# Side-chain swaps in a minibinder against Pan189_17250

The target is the UPF0102 protein Pan189_17250, from Planctomycetota.

Target sequence: MLRGLVNRVFGNRGERAAARFLKARGLRIIARQYRSQLGEVDLIADDHGTIAFVEVKARRSWDKGHPAEAVTAAKRRQLTRIAISYLKQRNWLDRPSRFDVISVTWPEGAKRPQIDYYPNAFEPTGIDGMYS

Starting binder: MSKKDRKLLESMTIDEIREELKKKVEEMLKHGMITESRKISFLKSIDKAKDKDVYETYKNYLDNKHNWFLLILFLKDLEKKL

Here is the predicted structure of the unmutated complex.
């Protein structure tokens, strides 16, 4: 019955590790756990003028496959809507932006997570009839 | 769209519009927004697309305040019309 609590604690560790990783690479964290009516973004960061919308994936060491392939088409559309709304509210629509994925893996017995960073992991996905 | 953008658009030939779209595609690659493979596909589509569709793509970009994400979507739509 504590599944939701355990997942939230595990996700927070992963997000904190991802944020530290990005800071170490010179990115500035703008927002954590950004929430809107359209959904959530795990991290938003400024990479020297480019705005990165970051999805953090907690993975076990036995998970295989490319983390970007694990982001569903529906999630990609949702993130695209959130990103455009976020940029619009800040008058940043004319800034370059991208979607990144960070995989945080906690191998059994490891004190430190393994972090794999996939910049530009997927492109914005079409929103039918939503141009205007 | 702004008065500046409207004046600019009115002054451009279709060839100039194609070249501006190609410049944006190169900038997208430079900023890590698209892959090399996507750049090649977009450049080819801009060259092959009908003048009307190219004009509409650029006009939509200007109408949406030069939004880079939306331009990617507009270019994907341009490819679908081929």
């Amino acid at each position: 019955m504590l599944r939701g609590l355990v997942n939230r604690v595990f996700g927070n560790r992963g997000e904190r590790a991802a944020a530290r990783f990005l800071k170490a690479r010179g990115l500035r964290i703008i927002a954590r756990q950004y929430r809107s009516q359209l959904g959530e973004v795990d991290l938003i960061a400024d990479d020297h003028g480019t705005i990165a919308f970051v999805e953090v994936k907690a993975r076990r060491s036995w998970d295989k496959g490319h983390p970007a392939e694990a982001v569903t088409a529906a999630k990609r559309r949702q993130l695209t809507r959130i990103a455009i709304s976020y940029l619009k509210q800040r008058n940043w629509l004319d800034r370059p932006s991208r979607f990144d994925v960070i995989s945080v893996t906690w191998p059994e017995g490891a004190k430190r997570p393994q972090i794999d960073y996939y910049p530009n992991a997927f492109e914005p996905t079409g929103i039918d009839g939503m141009y205007s | 769209m702004s008065k500046k953008d409207r004046k600019l658009l009115e002054s451009m030939t279709i060839d100039e519009i194609r070249e501006e779209l190609k410049k944006k595609v190169e900038e997208m690659l430079k900023h890590g927004m698209i892959t090399e493979s996507r750049k090649i596909s977009f450049l080819k589509s801009i060259d092959k697309a009908k003048d009307k569709d190219v004009y509409e793509t650029y006009k939509n970009y200007l109408d949406n305040k030069h939004n880079w994400f939306l331009l990617i979507l507009f270019l994907k739509d341009l490819e679908k019309k081929l």

Every structure and effect described here is a prediction, with no binding measurements behind it.

## Around target Glu123 and Pro124

The first variant swaps Lys76Trp in the binder and is predicted to bind more weakly. Lys76, in the binder's fifth helix, forms a salt bridge with target Glu123 and a hydrogen bond to the backbone of target Pro124. The variant cannot be placed reliably on the target, but a bulky, uncharged indole probably suits these polar partners poorly. The starting binder remains the parent sequence, which changes only when a variant outranks it.

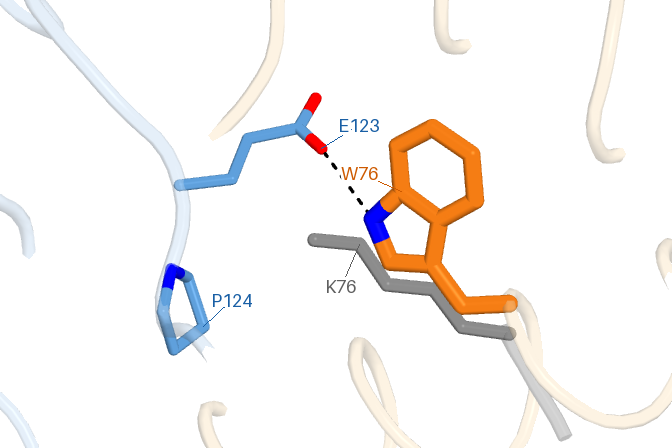
Lys76Trp beside target Glu123 and Pro124, with the old side chain gray, the new one orange and target residues blue. The close-ups each come from a single predicted structure, whose polar contacts are dashed; the description keeps to bonds found in a majority of the models.

Arg38Tyr with Leu73Ser ranks far lower. In the parent sequence, Arg38 reaches from the third helix to form a salt bridge with target Glu123, while Leu73 in the fifth rests against target Pro124 and Thr125. No dependable complex emerges, and the cause could be the lost charge, the lost hydrophobic surface or both.

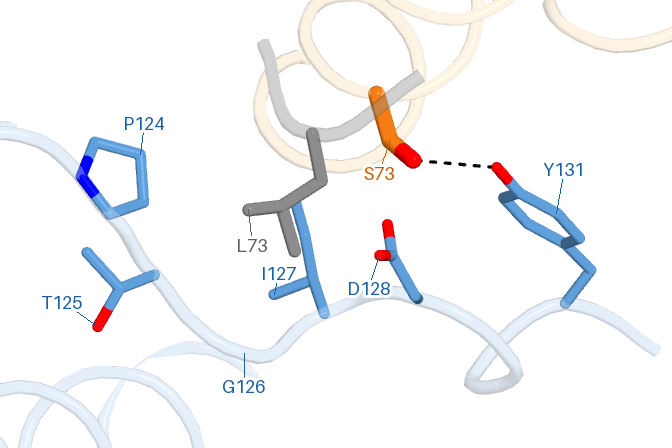
Leu73Ser with target Pro124 through Asp128 and Tyr131.

Leu73Ala alone leaves predicted binding essentially unchanged and is not kept. The alanine contacts target Ile127 in place of Pro124 and Thr125. Leucine's bulk therefore seems dispensable, which suggests that the previous loss involves serine's polarity or the swap at binder position 38.

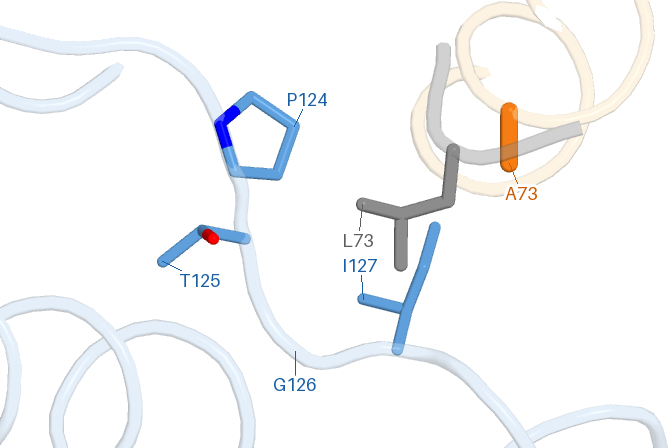
Leu73Ala with target Pro124 through Ile127.

## The hydrophobic surface around target Ile84 and Leu93

Lys65Tyr plus Asn67Trp reduces predicted binding. Both positions lie in the binder loop before the fifth helix, and both keep their contact with target Leu93. The tryptophan also reaches target Ile84 and Tyr131, but binder Phe69 and Leu70 lose Ile84, and Phe69 loses target Phe53 too. The larger loop residues may gain their contacts at the expense of the helix's fit.

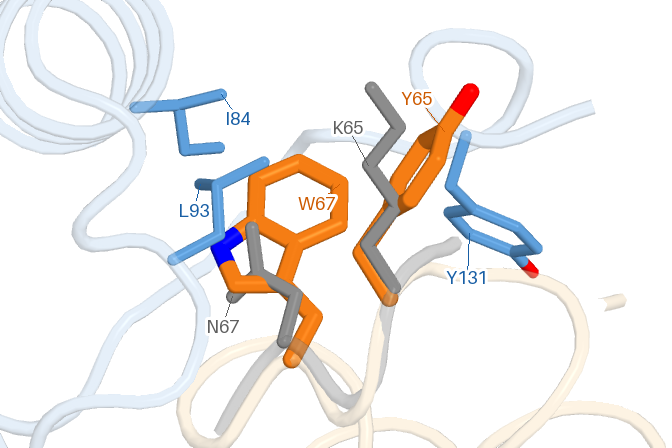
Asn67Trp and Lys65Tyr near target Ile84, Leu93 and Tyr131.

Combining Leu70Pro with Lys76Arg is predicted to diminish binding sharply. Binder Leu70 normally lies against target Ile84, and Lys76 engages target Glu123 and Pro124, but the variant's placement is too uncertain to compare. Since arginine keeps the charge and proline tends to disrupt helices, Leu70Pro is the likelier culprit, although neither swap is tested alone.

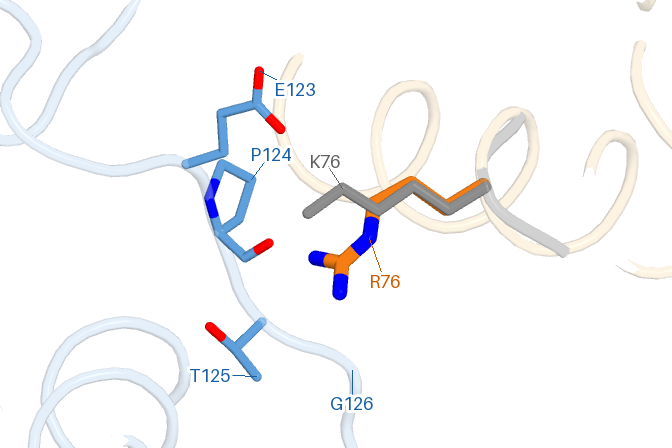
Lys76Arg laid onto the parent sequence's pose, with target Pro124 and its neighbors Glu123, Thr125 and Gly126.

Phe69Met is predicted to bind more tightly and becomes the parent sequence. From the binder's fifth helix, phenylalanine contacts target Phe53, Ala83, Ile84, Leu87, Ser97, Arg98, Phe99 and Pro124. Methionine keeps only Ala83, Ile84, Phe99 and Pro124. Its flexible, nonpolar chain may settle into this pocket more comfortably than a rigid ring, so touching more residues need not mean a better fit.

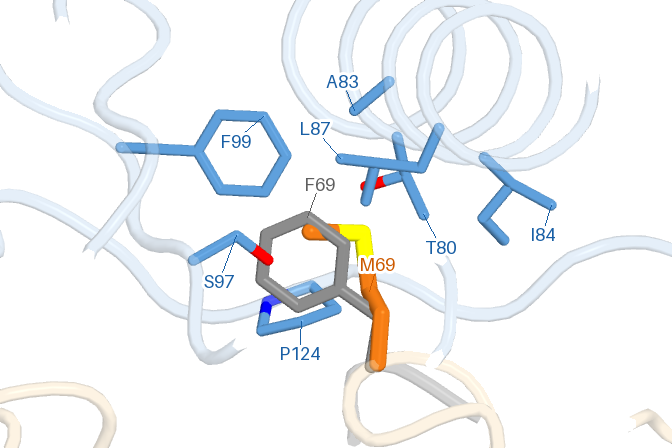
Phe69Met among target residues including Ala83, Ile84, Phe99 and Pro124.

## Along the target loop from Glu123 to Tyr131

With Phe74Tyr, predicted binding is about the same, so the parent sequence stays. Phe74, in the binder's fifth helix, sits against target Tyr131, whereas tyrosine only grazes it. The added hydroxyl finds no evident partner, and the looser contact appears to cost little.

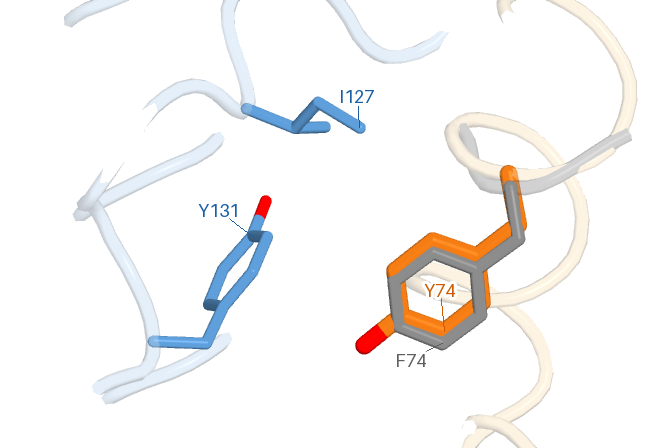
Phe74Tyr near target Ile127 and Tyr131.

Lys76Gln improves predicted binding and is carried forward. Glutamine replaces the salt bridge to target Glu123 with a hydrogen bond and preserves the bond to the backbone of target Pro124. A positive charge is apparently unnecessary here, perhaps because a neutral amide satisfies both partners while being easier to withdraw from water.

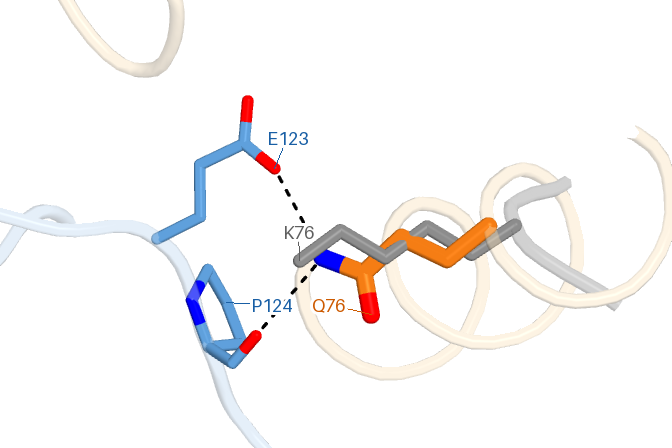
Lys76Gln beside target Glu123 and Pro124.

## Target Pro96, Ser97 and the neighboring pocket

The variant carrying Met33Lys and Asn67Ser ranks lower. Met33, in a binder loop, covers target Pro96 and Ser97, while lysine only brushes target Ser97, Asn120 and Glu123. Binder Ser67 contacts target Leu93 as asparagine does. Elsewhere, binder His31 loses target Pro96, and binder Trp68 loses its hydrogen bonds to the backbone of target Leu93 and Asp94. Replacing a nonpolar contact with a charge plausibly loosens this edge, though the pair does not separate the two effects.

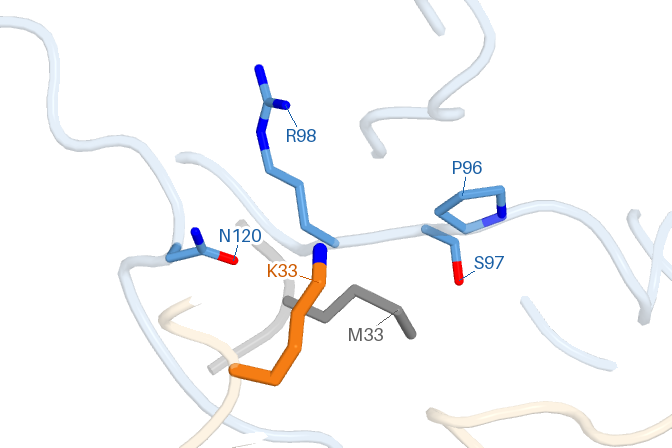
Met33Lys with target Pro96, Ser97, Arg98 and Asn120.

Met33Leu is predicted to bind more weakly. Leucine still meets target Pro96 and Ser97. Binder Trp68 loses its backbone hydrogen bond with target Leu93, but other contacts appear, including a backbone hydrogen bond from binder Gly32 to target Asn120. These mixed changes do not clearly explain the result, though methionine's unbranched shape may matter.

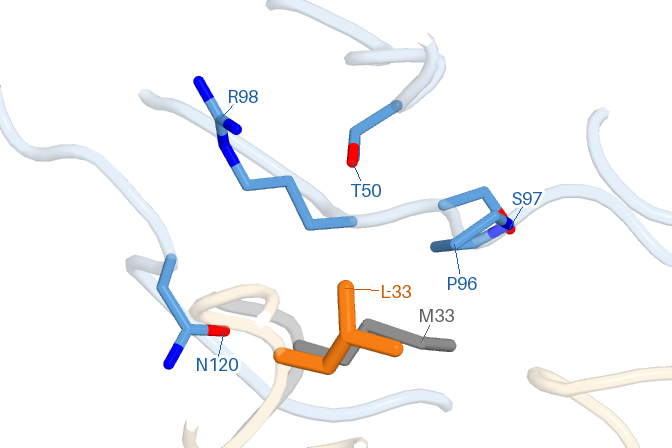
Met33Leu near target residues including Pro96, Ser97 and Asn120.

Pairing Met33Gln with Met69Phe reduces predicted binding. Binder Gln33 stays against target Pro96 and hydrogen bonds to the backbone of target Ser97, while the restored ring adds contacts with target Ser97 and Arg98. Even a new backbone hydrogen bond from binder Ile34 to target Asn120 does not make up for replacing both methionines.

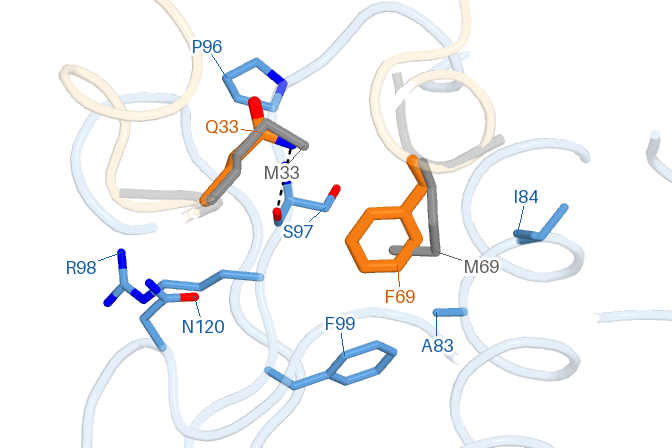
Met69Phe and Met33Gln with target Ala83, Ile84, Pro96 through Phe99, and Asn120.

Met69Phe by itself also ranks lower. The ring regains target Phe53, Leu87, Ser97 and Arg98, yet methionine is again preferred, now with Gln76 in the binder. This reversal could account for the preceding loss, leaving the effect of Met33Gln unresolved. The parent sequence keeps both methionines.

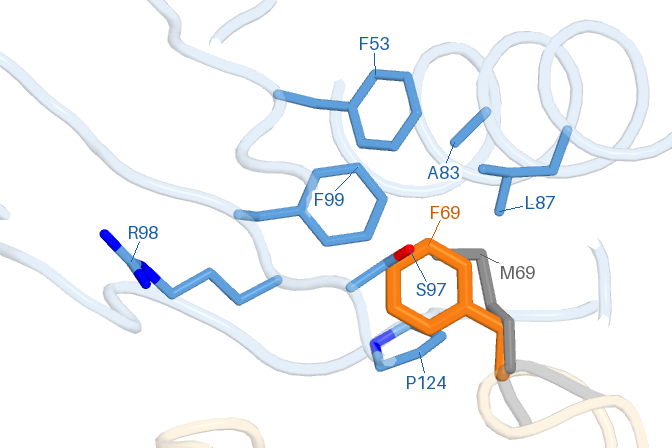
Met69Phe among target residues including Phe53, Leu87, Phe99 and Pro124.

## The binder's fifth helix and nearby loops

Asn67Ser together with Leu73Ile is predicted to boost binding greatly, and both swaps enter the parent sequence. Serine keeps the loop's contact with target Leu93. Isoleucine retains target Pro124, Thr125 and Tyr131, which leucine contacts in this background, and adds Gly126. Binder Trp68 also gains target Arg95. Branching close to the backbone may help isoleucine fit the target loop, but the credit belongs to the pair.

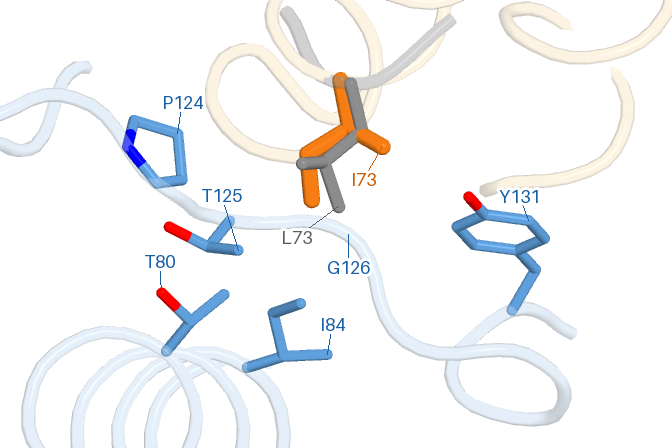
Leu73Ile with target Thr80, Ile84, Pro124 through Gly126, and Tyr131.

Predicted binding is reduced by Ile34Tyr with Ile73Val. Binder loop position 34 only skims target Asn120 and Glu123 with either side chain. Valine, one carbon shorter than isoleucine, keeps target Pro124, Gly126 and Tyr131 but loses Thr125. That shorter reach is a reasonable explanation, although the tyrosine may contribute.

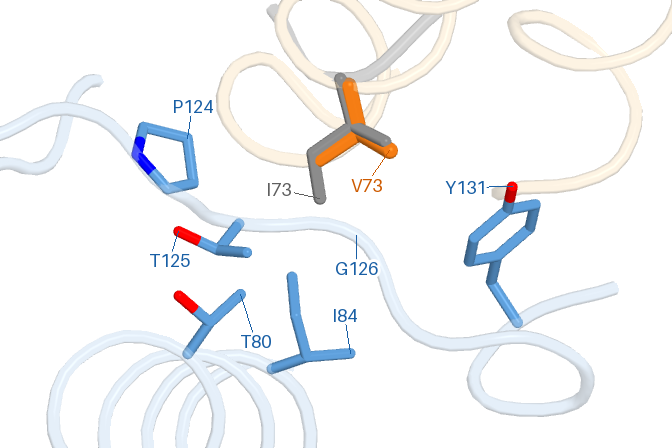
Ile73Val with target Thr80, Ile84, Pro124 through Gly126, and Tyr131.

Gln76Leu is predicted to bind far more weakly. The hydrogen bonds to target Glu123 and the Pro124 backbone disappear, leucine finds no lasting contact, and the binder sits differently on the target. Taken with the lysine and tryptophan results, this suggests that hydrogen bonding from binder position 76 helps hold the helix in place.

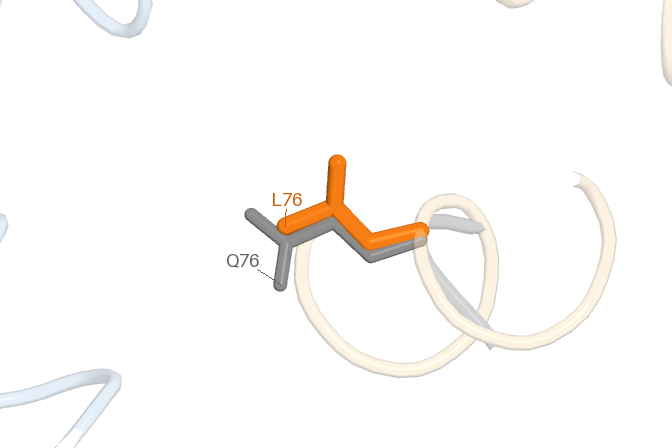
Gln76Leu with the old binder laid onto the new pose, where no target residue is close enough to draw.

Met69Arg ranks far lower. Methionine nestles among target Ala83, Ile84, Phe99 and Pro124, whereas the arginine variant yields no trustworthy arrangement. Burying a charged group among these nonpolar side chains is probably too costly, however flexible the chain carrying it.

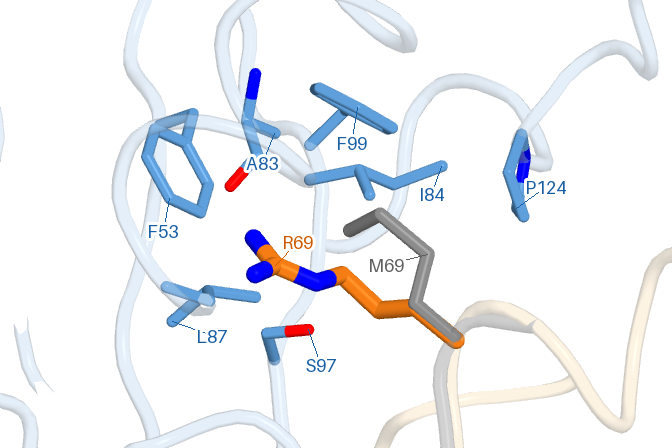
Met69Arg laid onto the parent sequence's pose, among target residues including Ala83, Ile84, Phe99 and Pro124.

Asn64Val leaves predicted binding about level and is not adopted. In the binder loop, asparagine makes only a glancing contact with target Leu93, while valine leans against target Tyr131. Binder Lys65 meanwhile loses target Leu93, so the gain and loss may cancel.

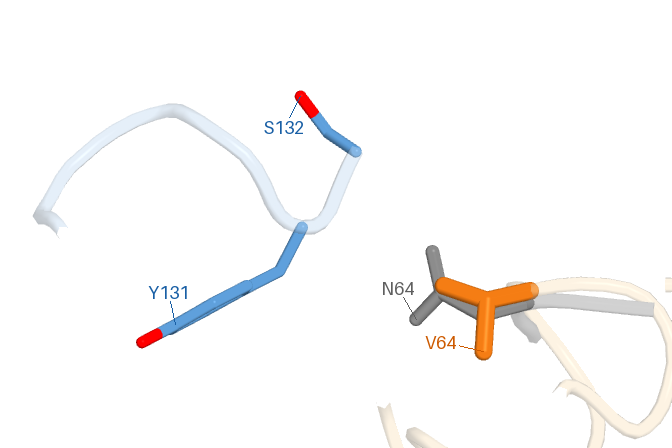
Asn64Val beside target Tyr131 and Ser132.

## What this target wants from a binder

The highest-ranked design carries Asn67Ser, Phe69Met, Leu73Ile and Lys76Gln. It is predicted to bind far more tightly than the starting binder, and its interface is modelled with confidence.

Final sequence: MSKKDRKLLESMTIDEIREELKKKVEEMLKHGMITESRKISFLKSIDKAKDKDVYETYKNYLDNKHSWMLLIIFLQDLEKKL

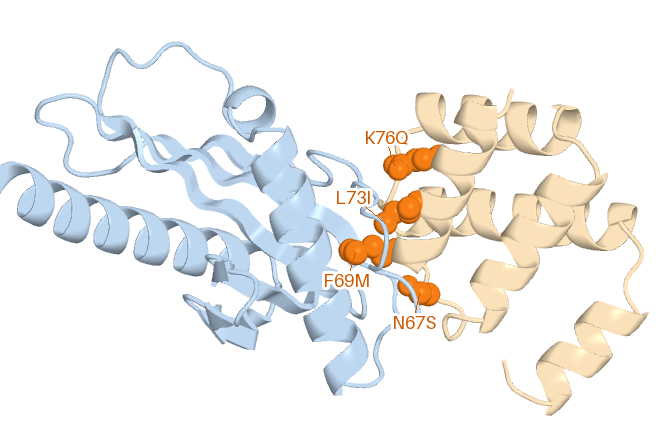
The whole final complex, with the target pale blue, the binder pale orange and side chains that differ from the start as orange spheres.

The predictions favor an interface carried mainly by the binder's fifth helix, with a nonpolar center and a polar end. At binder position 69, flexible, hydrophobic methionine suits the pocket of target Ala83, Ile84, Phe99 and Pro124 better than phenylalanine. Binder position 76 favors a hydrogen bond donor for target Glu123 and the Pro124 backbone, with glutamine ahead of lysine. Between them, binder Ile73 covers the target loop and is favored in combination with Ser67.

Around this core, binder Met33 is preferred over leucine against target Pro96 and Ser97. Binder Trp68 bonds to the target backbone at Leu93 and Asp94, binder Arg38 pairs with target Glu123, and binder Leu70 covers target Ile84. Keeping these three is sensible, though none is swapped alone. Binder positions 64 and 74 tolerate the swaps tried.

In the binder, the predictions argue against arginine at 69 and hydrophobic side chains at 76. Less directly, because the evidence comes from paired swaps, they also disfavor proline within the fifth helix, lysine at 33, tyrosine at 38 with serine at 73, and large aromatics at both 65 and 67.